# Mutations in a minibinder designed against a Pseudomonas phage tail assembly chaperone

Target, a phage tail assembly chaperone (TAC) family protein: MELNIKSLDAAGAFVGLPVKKDIEWFSGGKKQKATVYIRLDSFQEMNRRWEDQGRGVDVFASRIAHGTCKKDGSPVFTVEDVLGTGATGRGPLCAQLTLALLDALNEVNGIKQDEAEKK

Starting binder, 92 residues: DRINFGSNEFNILIARVAQLKSYSEEGAKKFDEKYGDDIKEIRKILEKFEEKREKGELELSEEDIEDKRKMQMIILKGYSYASRLIRELRNQ

The target site comprised a loop and helix segment at Gly56–Phe60, a helical face bearing Leu99, Leu102 and Asp103, and a loop at Ile111–Asp114. The binder approached it with helices 1 and 3. All structures and outcomes here are predictions, with no affinity measurements behind them. Each candidate was compared with the parent sequence, the best design up to that point. Mutated positions always belong to the binder.

## Ala15→Gly, Leu76→Tyr, Tyr79→Phe

Ala15→Gly, Leu76→Tyr and Tyr79→Phe were together strongly disfavored by the calculation. Ala15 had grazed target Ala95 and Leu99, while Leu76 and Tyr79 lay against target Phe60. Glycine can destabilize a helix and tyrosine might crowd position 76, but no reliable complex emerged to test either idea.

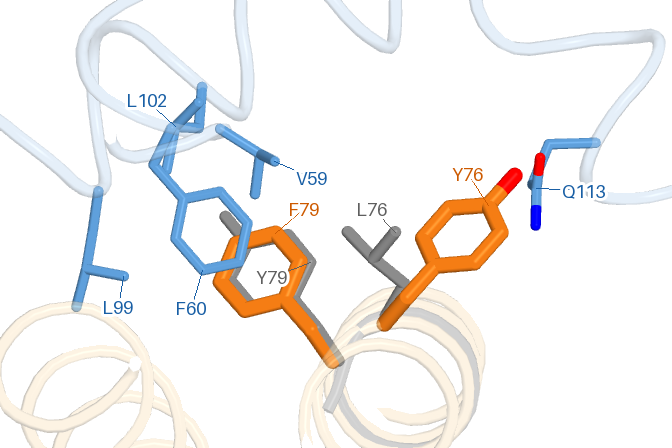
Leu76→Tyr and Tyr79→Phe overlaid on the earlier pose near target Val59, Phe60 and Leu99, with old side chains gray, new ones orange and target residues blue. These views use one predicted model apiece and draw its polar contacts as dashes; the text goes by what most predictions agree on, which may be fewer bonds.

## Met73→Arg, Tyr79→Phe

Met73→Arg with Tyr79→Phe came out ahead in the prediction and became the parent sequence. Position 73 made no persistent target contact before or after. Phe79 kept tyrosine's packing against target Phe60, Leu99 and Leu102. Removing the hydroxyl plausibly suited this nonpolar patch, although Arg73 may have contributed.

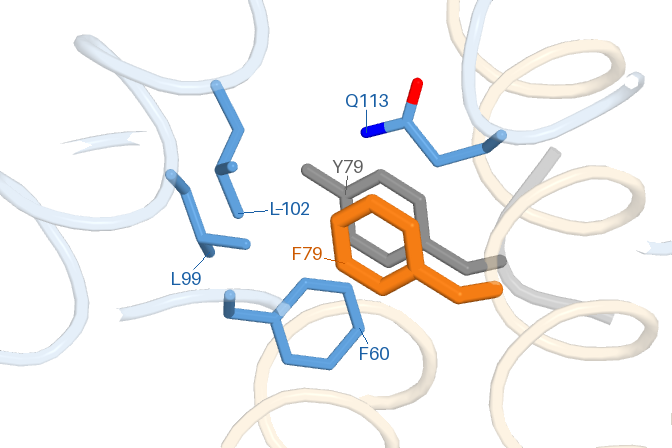
Tyr79→Phe beside target Phe60, Leu99 and Leu102.

## Ala15→Trp, Gln72→Met, Lys77→Asn

Combining Ala15→Trp, Gln72→Met and Lys77→Asn left the candidate far behind in the prediction, without a dependable pose. Gln72 had rested on target Val59, and Lys77 had brushed target Glu117. Tryptophan may have been too bulky for alanine's place near target Leu99.

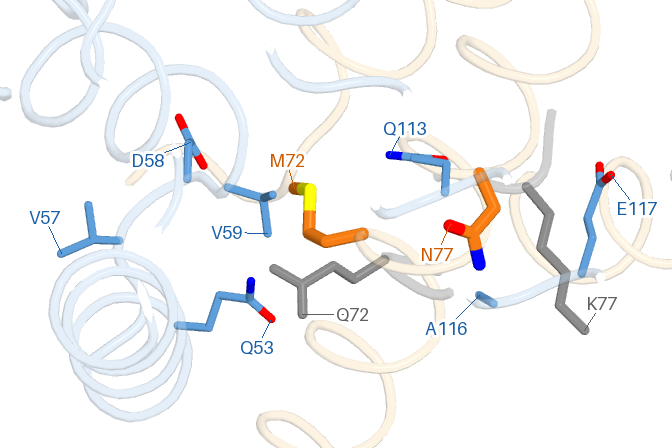
Gln72→Met and Lys77→Asn near target Val59 and Glu117.

## Arg69→Gln, Lys77→Asn

Arg69→Gln plus Lys77→Asn was disfavored by the calculation. Neither residue at 69 engaged the target steadily, and position 77 merely shifted its faint contact from target Glu117 to Asp114–Ala116. These contacts did not explain the decline.

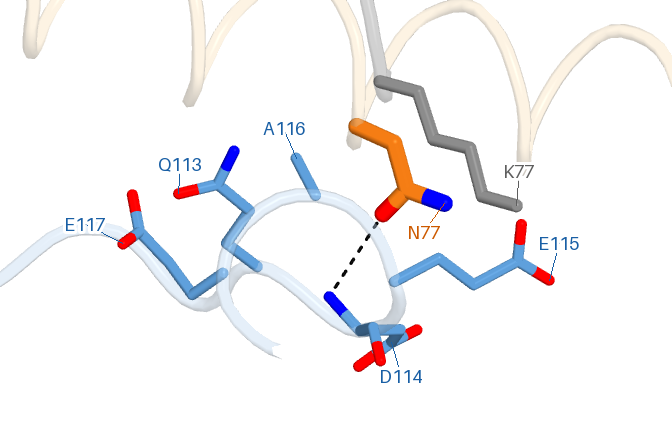
Lys77→Asn beside target Asp114–Glu117.

## Ile12→Met, Ser80→Gln

The candidate carrying Ile12→Met and Ser80→Gln fell far behind in the prediction and could not be placed reliably. Ile12 had packed against target Phe60 and Thr98, and Ser80 had hydrogen-bonded to target Asp114. Either longer, more flexible replacement could have spoiled the fit.

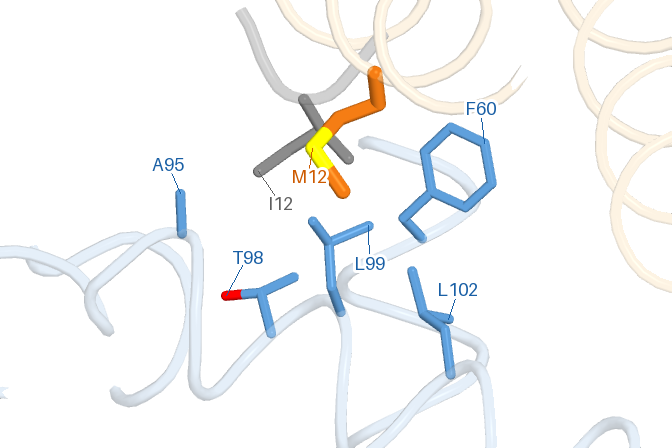
Ile12→Met near target Phe60 and Thr98.

## Glu9→Leu, Gln19→Asp

Glu9→Leu and Gln19→Asp were heavily disfavored, and the calculation found no convincing pose. Despite lying near the like charge of target Asp58, Glu9 had hydrogen-bonded to the backbone of target Val59, which leucine's side chain cannot do. Asp19 also introduced a charge where glutamine had skimmed target Leu99.

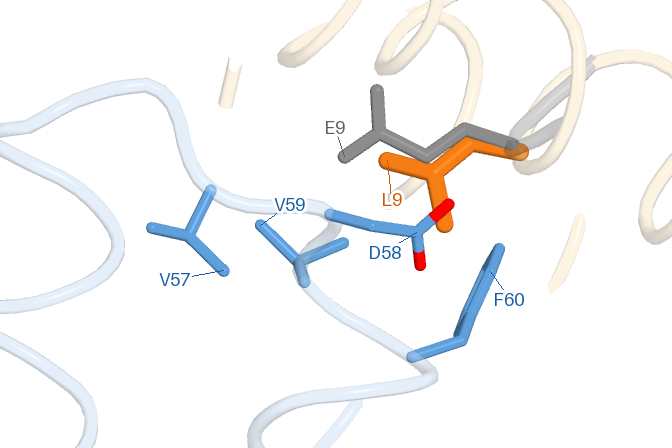
Glu9→Leu overlaid on the earlier pose at target Asp58, Val59 and Phe60.

## Asn8→His, Lys68→Ala, Lys77→Asn

The calculation favored Asn8→His, Lys68→Ala and Lys77→Asn, and all were carried forward. Asn8 had only grazed target Asp58 and Leu83, whereas the larger, still polar His8 packed against both and hydrogen-bonded to Asp58. This may have outweighed the loss of hydrogen bonds from binder Lys68 and Asn4 to the backbone of target Gly56. Asn77 made no lasting contact, and binder Glu9 stopped packing against target Val59.

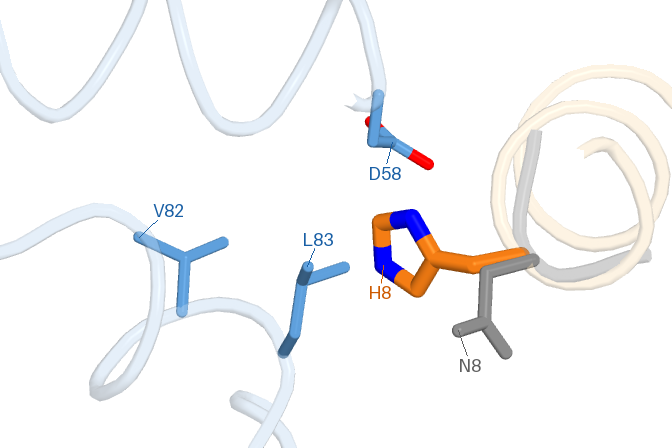
Asn8→His beside target Asp58 and Leu83.

## Glu9→Lys, Arg87→Tyr

Glu9→Lys with Arg87→Tyr came out far behind in the prediction, with no trustworthy complex. Lysine might seem a good partner for target Asp58, but it cannot accept a backbone hydrogen bond from target Val59. Tyrosine, meanwhile, could not maintain Arg87's salt bridge to target Asp114.

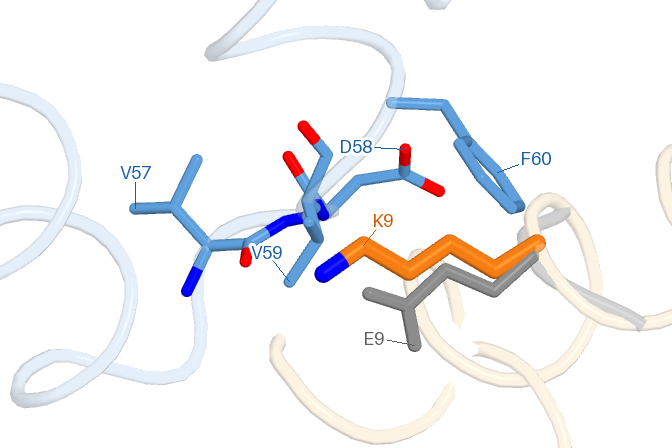
Glu9→Lys overlaid on the earlier pose at target Asp58 and Val59.

## Arg16→Thr, Ile75→Val

Arg16→Thr and Ile75→Val were sharply disfavored by the calculation, leaving the pose uncertain. Arg16 had covered target Leu99 and formed a salt bridge with target Asp103, while Ile75 touched target Phe60. Shortening both side chains may have left the hydrophobic patch poorly covered.

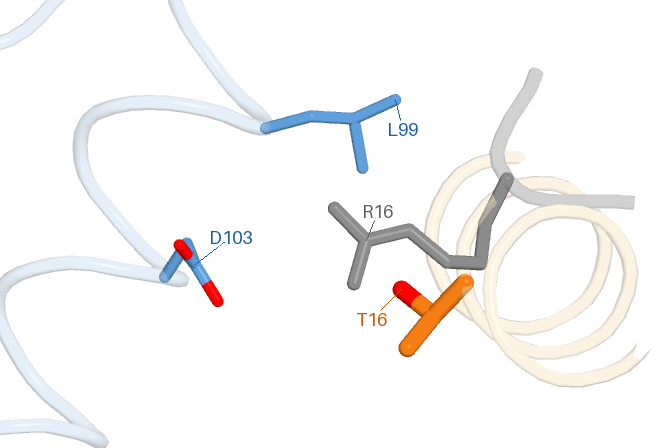
Arg16→Thr near target Leu99 and Asp103.

## Ala15→Gln, Arg16→Gln

With Ala15→Gln and Arg16→Gln, the candidate finished far behind in the prediction and lacked a credible pose. Gln15 added polar bulk near target Ala95 and Leu99, and Gln16 removed the charge facing target Asp103. Their effects could not be separated.

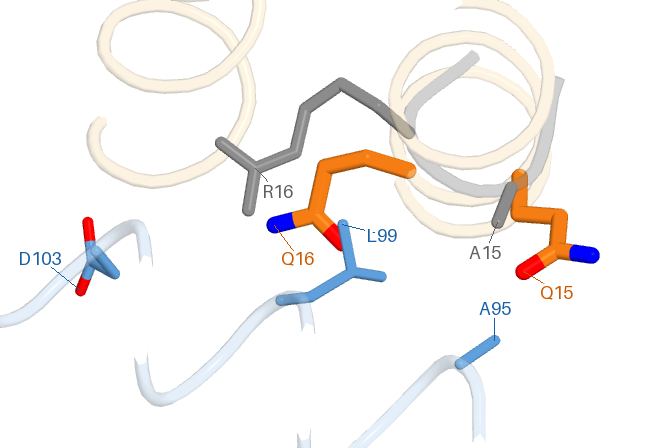
Ala15→Gln and Arg16→Gln near target Ala95, Leu99 and Asp103.

## Arg2→Tyr, Glu9→Ala

Arg2→Tyr plus Glu9→Ala was strongly disfavored by the calculation. Unlike arginine, Tyr2 reached the target, hydrogen-bonding to the Gly54 backbone and packing against Arg55 and Gly56. Ala9 kept its main-chain bond to target Asp58 and contact with Phe60, but lost the hydrogen bond to Val59. The added contacts apparently did not compensate.

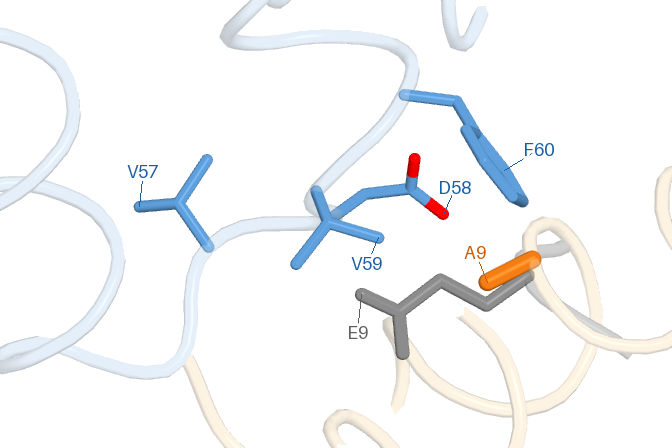
Glu9→Ala beside target Asp58, Val59 and Phe60.

## Phe5→Met, Phe79→Tyr, Arg90→Trp

Phe5→Met, Phe79→Tyr and Arg90→Trp put the candidate behind in the prediction. Met5 gained contact with target Gly56, but Tyr79 lost target Leu99, and Trp90 gave up arginine's salt bridge to target Asp103. Either loss could have mattered.

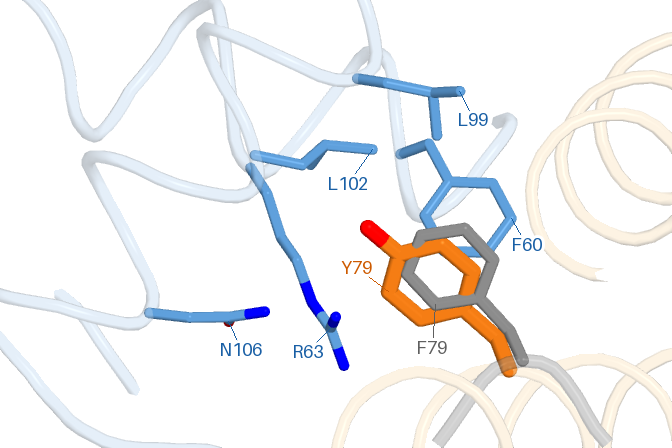
Phe79→Tyr among target Phe60, Leu99 and Leu102.

## Phe5→Leu, Glu9→Tyr, Arg90→Tyr

The calculation heavily disfavored Phe5→Leu, Glu9→Tyr and Arg90→Tyr, yielding no reliable arrangement. Phe5 had made no steady target contact. The other mutations replaced the glutamate bonded to target Val59 and the arginine paired with target Asp103, roles that aromatic rings probably filled poorly.

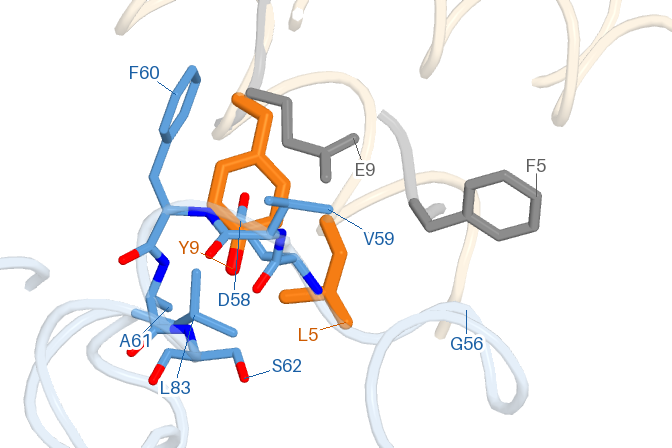
Glu9→Tyr and Phe5→Leu overlaid on the earlier pose near target Gly56 and Asp58–Phe60.

## Leu76→Glu, Ser80→Asn

Leu76→Glu with Ser80→Asn was favored by the calculation and became the parent sequence. Glu76 surrendered leucine's packing against target Val59 and Phe60, only brushing Gln53 and Val59. Where Ser80 had grazed target Glu117, Asn80 packed against Ile111 and hydrogen-bonded to the Lys112 backbone, a natural partner for an amide.

Binder Arg84 also reached target Ile111, Gln72 bonded to the backbone of target Val57, and Glu9 regained its packing against target Val59. These gains plausibly outweighed the lost hydrophobic contact.

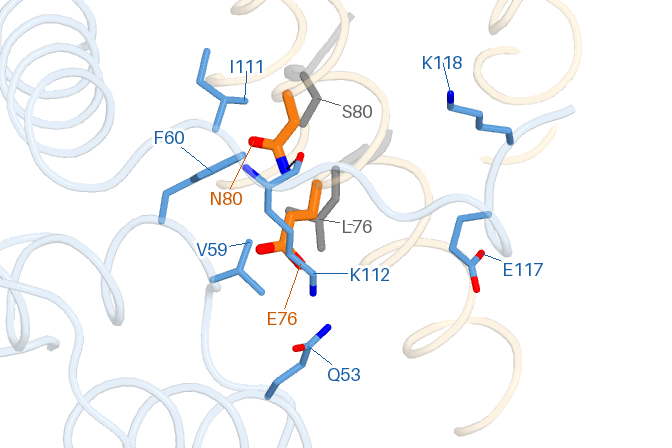
Leu76→Glu and Ser80→Asn near target Val59, Phe60, Ile111 and Lys112.

## Glu9→Ser, Lys34→Arg

Glu9→Ser and Lys34→Arg came out behind in the prediction. Arg34, in helix 2, gained contact with target Glu117. Ser9 replaced the like-charge pairing at target Asp58 with a hydrogen bond, but lost both packing and hydrogen bonding to target Val59, probably for lack of reach.

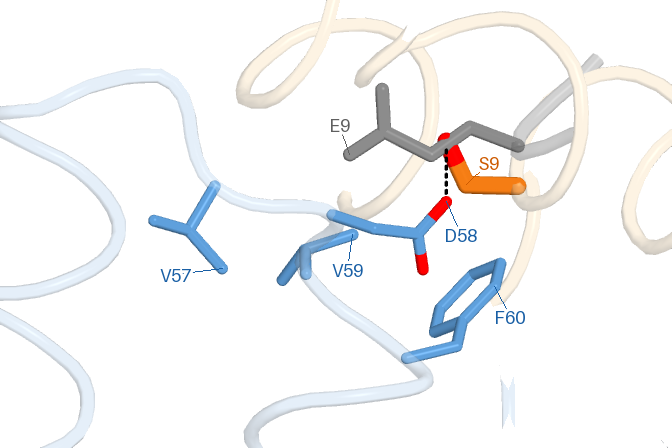
Glu9→Ser beside target Asp58, Val59 and Phe60.

## Arg2→Leu, Glu9→Ser

Arg2→Leu paired with Glu9→Ser was disfavored by the calculation. Position 2 stayed clear of the target. Ser9 again bonded to target Asp58 and lost Val59, while binder His8 let go of Asp58. The recurrence suggested that glutamate's reach mattered more than its nearby like charge.

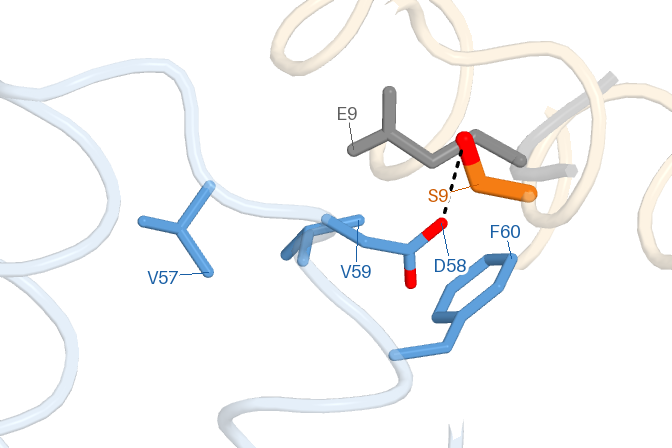
Glu9→Ser against target Val57–Phe60.

## Phe79→Tyr, Arg90→Glu

The combination of Phe79→Tyr and Arg90→Glu fell behind in the prediction. Tyr79 again lost target Leu99, and Glu90 could not reproduce the salt bridge to target Asp103. Binder Ile12 also lost target Ala95. Because both returns to tyrosine accompanied a mutation of Arg90, neither position's effect was isolated.

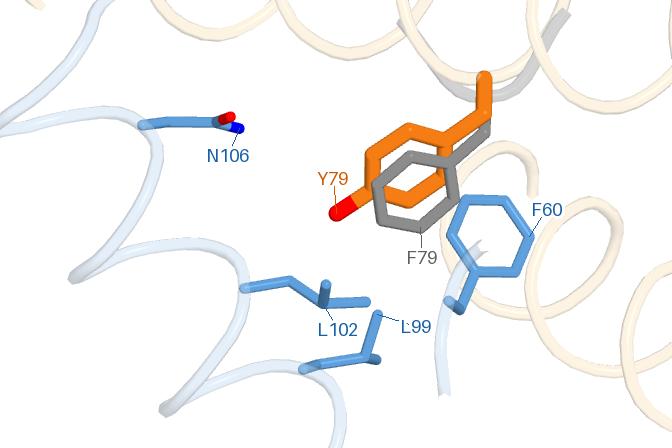
Phe79→Tyr near target Phe60, Leu99 and Leu102.

## Asp1→Asn, Arg16→His

Asp1→Asn with Arg16→His came out about level in the prediction and was not retained. Position 1 made no steady contact. His16 still packed against target Leu99 but lost the salt bridge to Asp103, while binder Gln19 and Ser83 gained contacts with target Leu99 and Ile111, respectively. That salt bridge therefore appeared dispensable here.

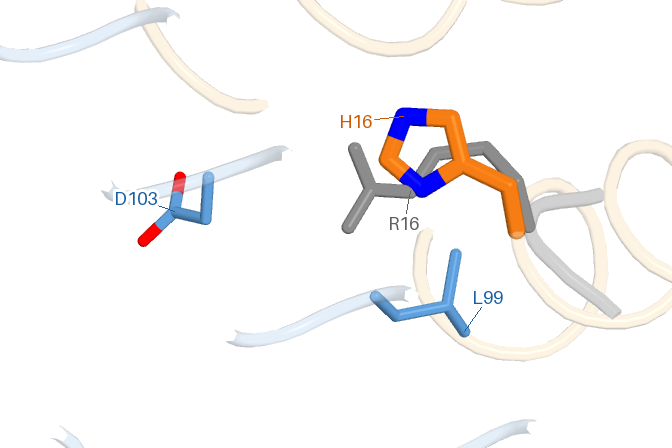
Arg16→His beside target Leu99 and Asp103.

## The final design and what the target favors

The best design carried Asn8→His, Lys68→Ala, Met73→Arg, Leu76→Glu, Lys77→Asn, Tyr79→Phe and Ser80→Asn. It came out far ahead of the starting binder in the prediction, with a confidently modelled interface.

Final sequence: DRINFGSHEFNILIARVAQLKSYSEEGAKKFDEKYGDDIKEIRKILEKFEEKREKGELELSEEDIEDARKMQRIIENGFNYASRLIRELRNQ

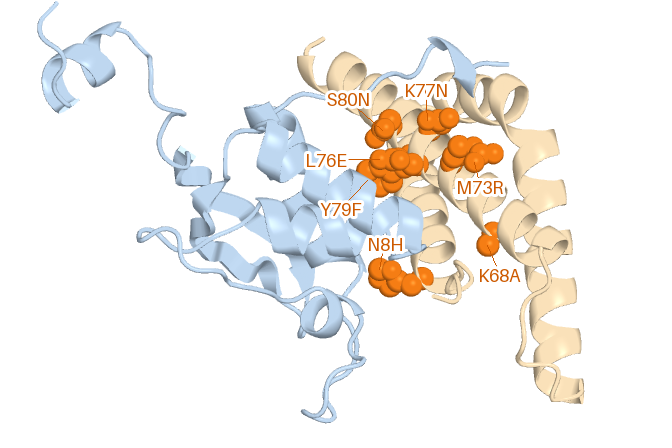
The final complex, with the target pale blue, the binder pale orange and side chains differing from the start as orange spheres.

The predictions favored a nonpolar center, with binder Ile12, Ile75 and Phe79 around target Phe60, and Phe79 extending to target Leu99 and Leu102. On one flank, they favored polar side chains able to reach target Val57–Val59, namely His8, Glu9 and Gln72. On the other, binder Asn80 and Arg84 bonded to the backbone of target Lys112 and, with Arg87, packed against target Ile111. Binder Arg16 and Arg90 paired with target Asp103, although histidine was tolerated at 16, and position 76 did not need to be hydrophobic.

The predictions argued against replacing binder Glu9, Ala15 or Arg90, restoring the hydroxyl at 79, or shortening positions 16 and 75 together. Since every candidate combined mutations, these preferences remain inferences, with the repeated setbacks at Glu9 giving the most consistent evidence.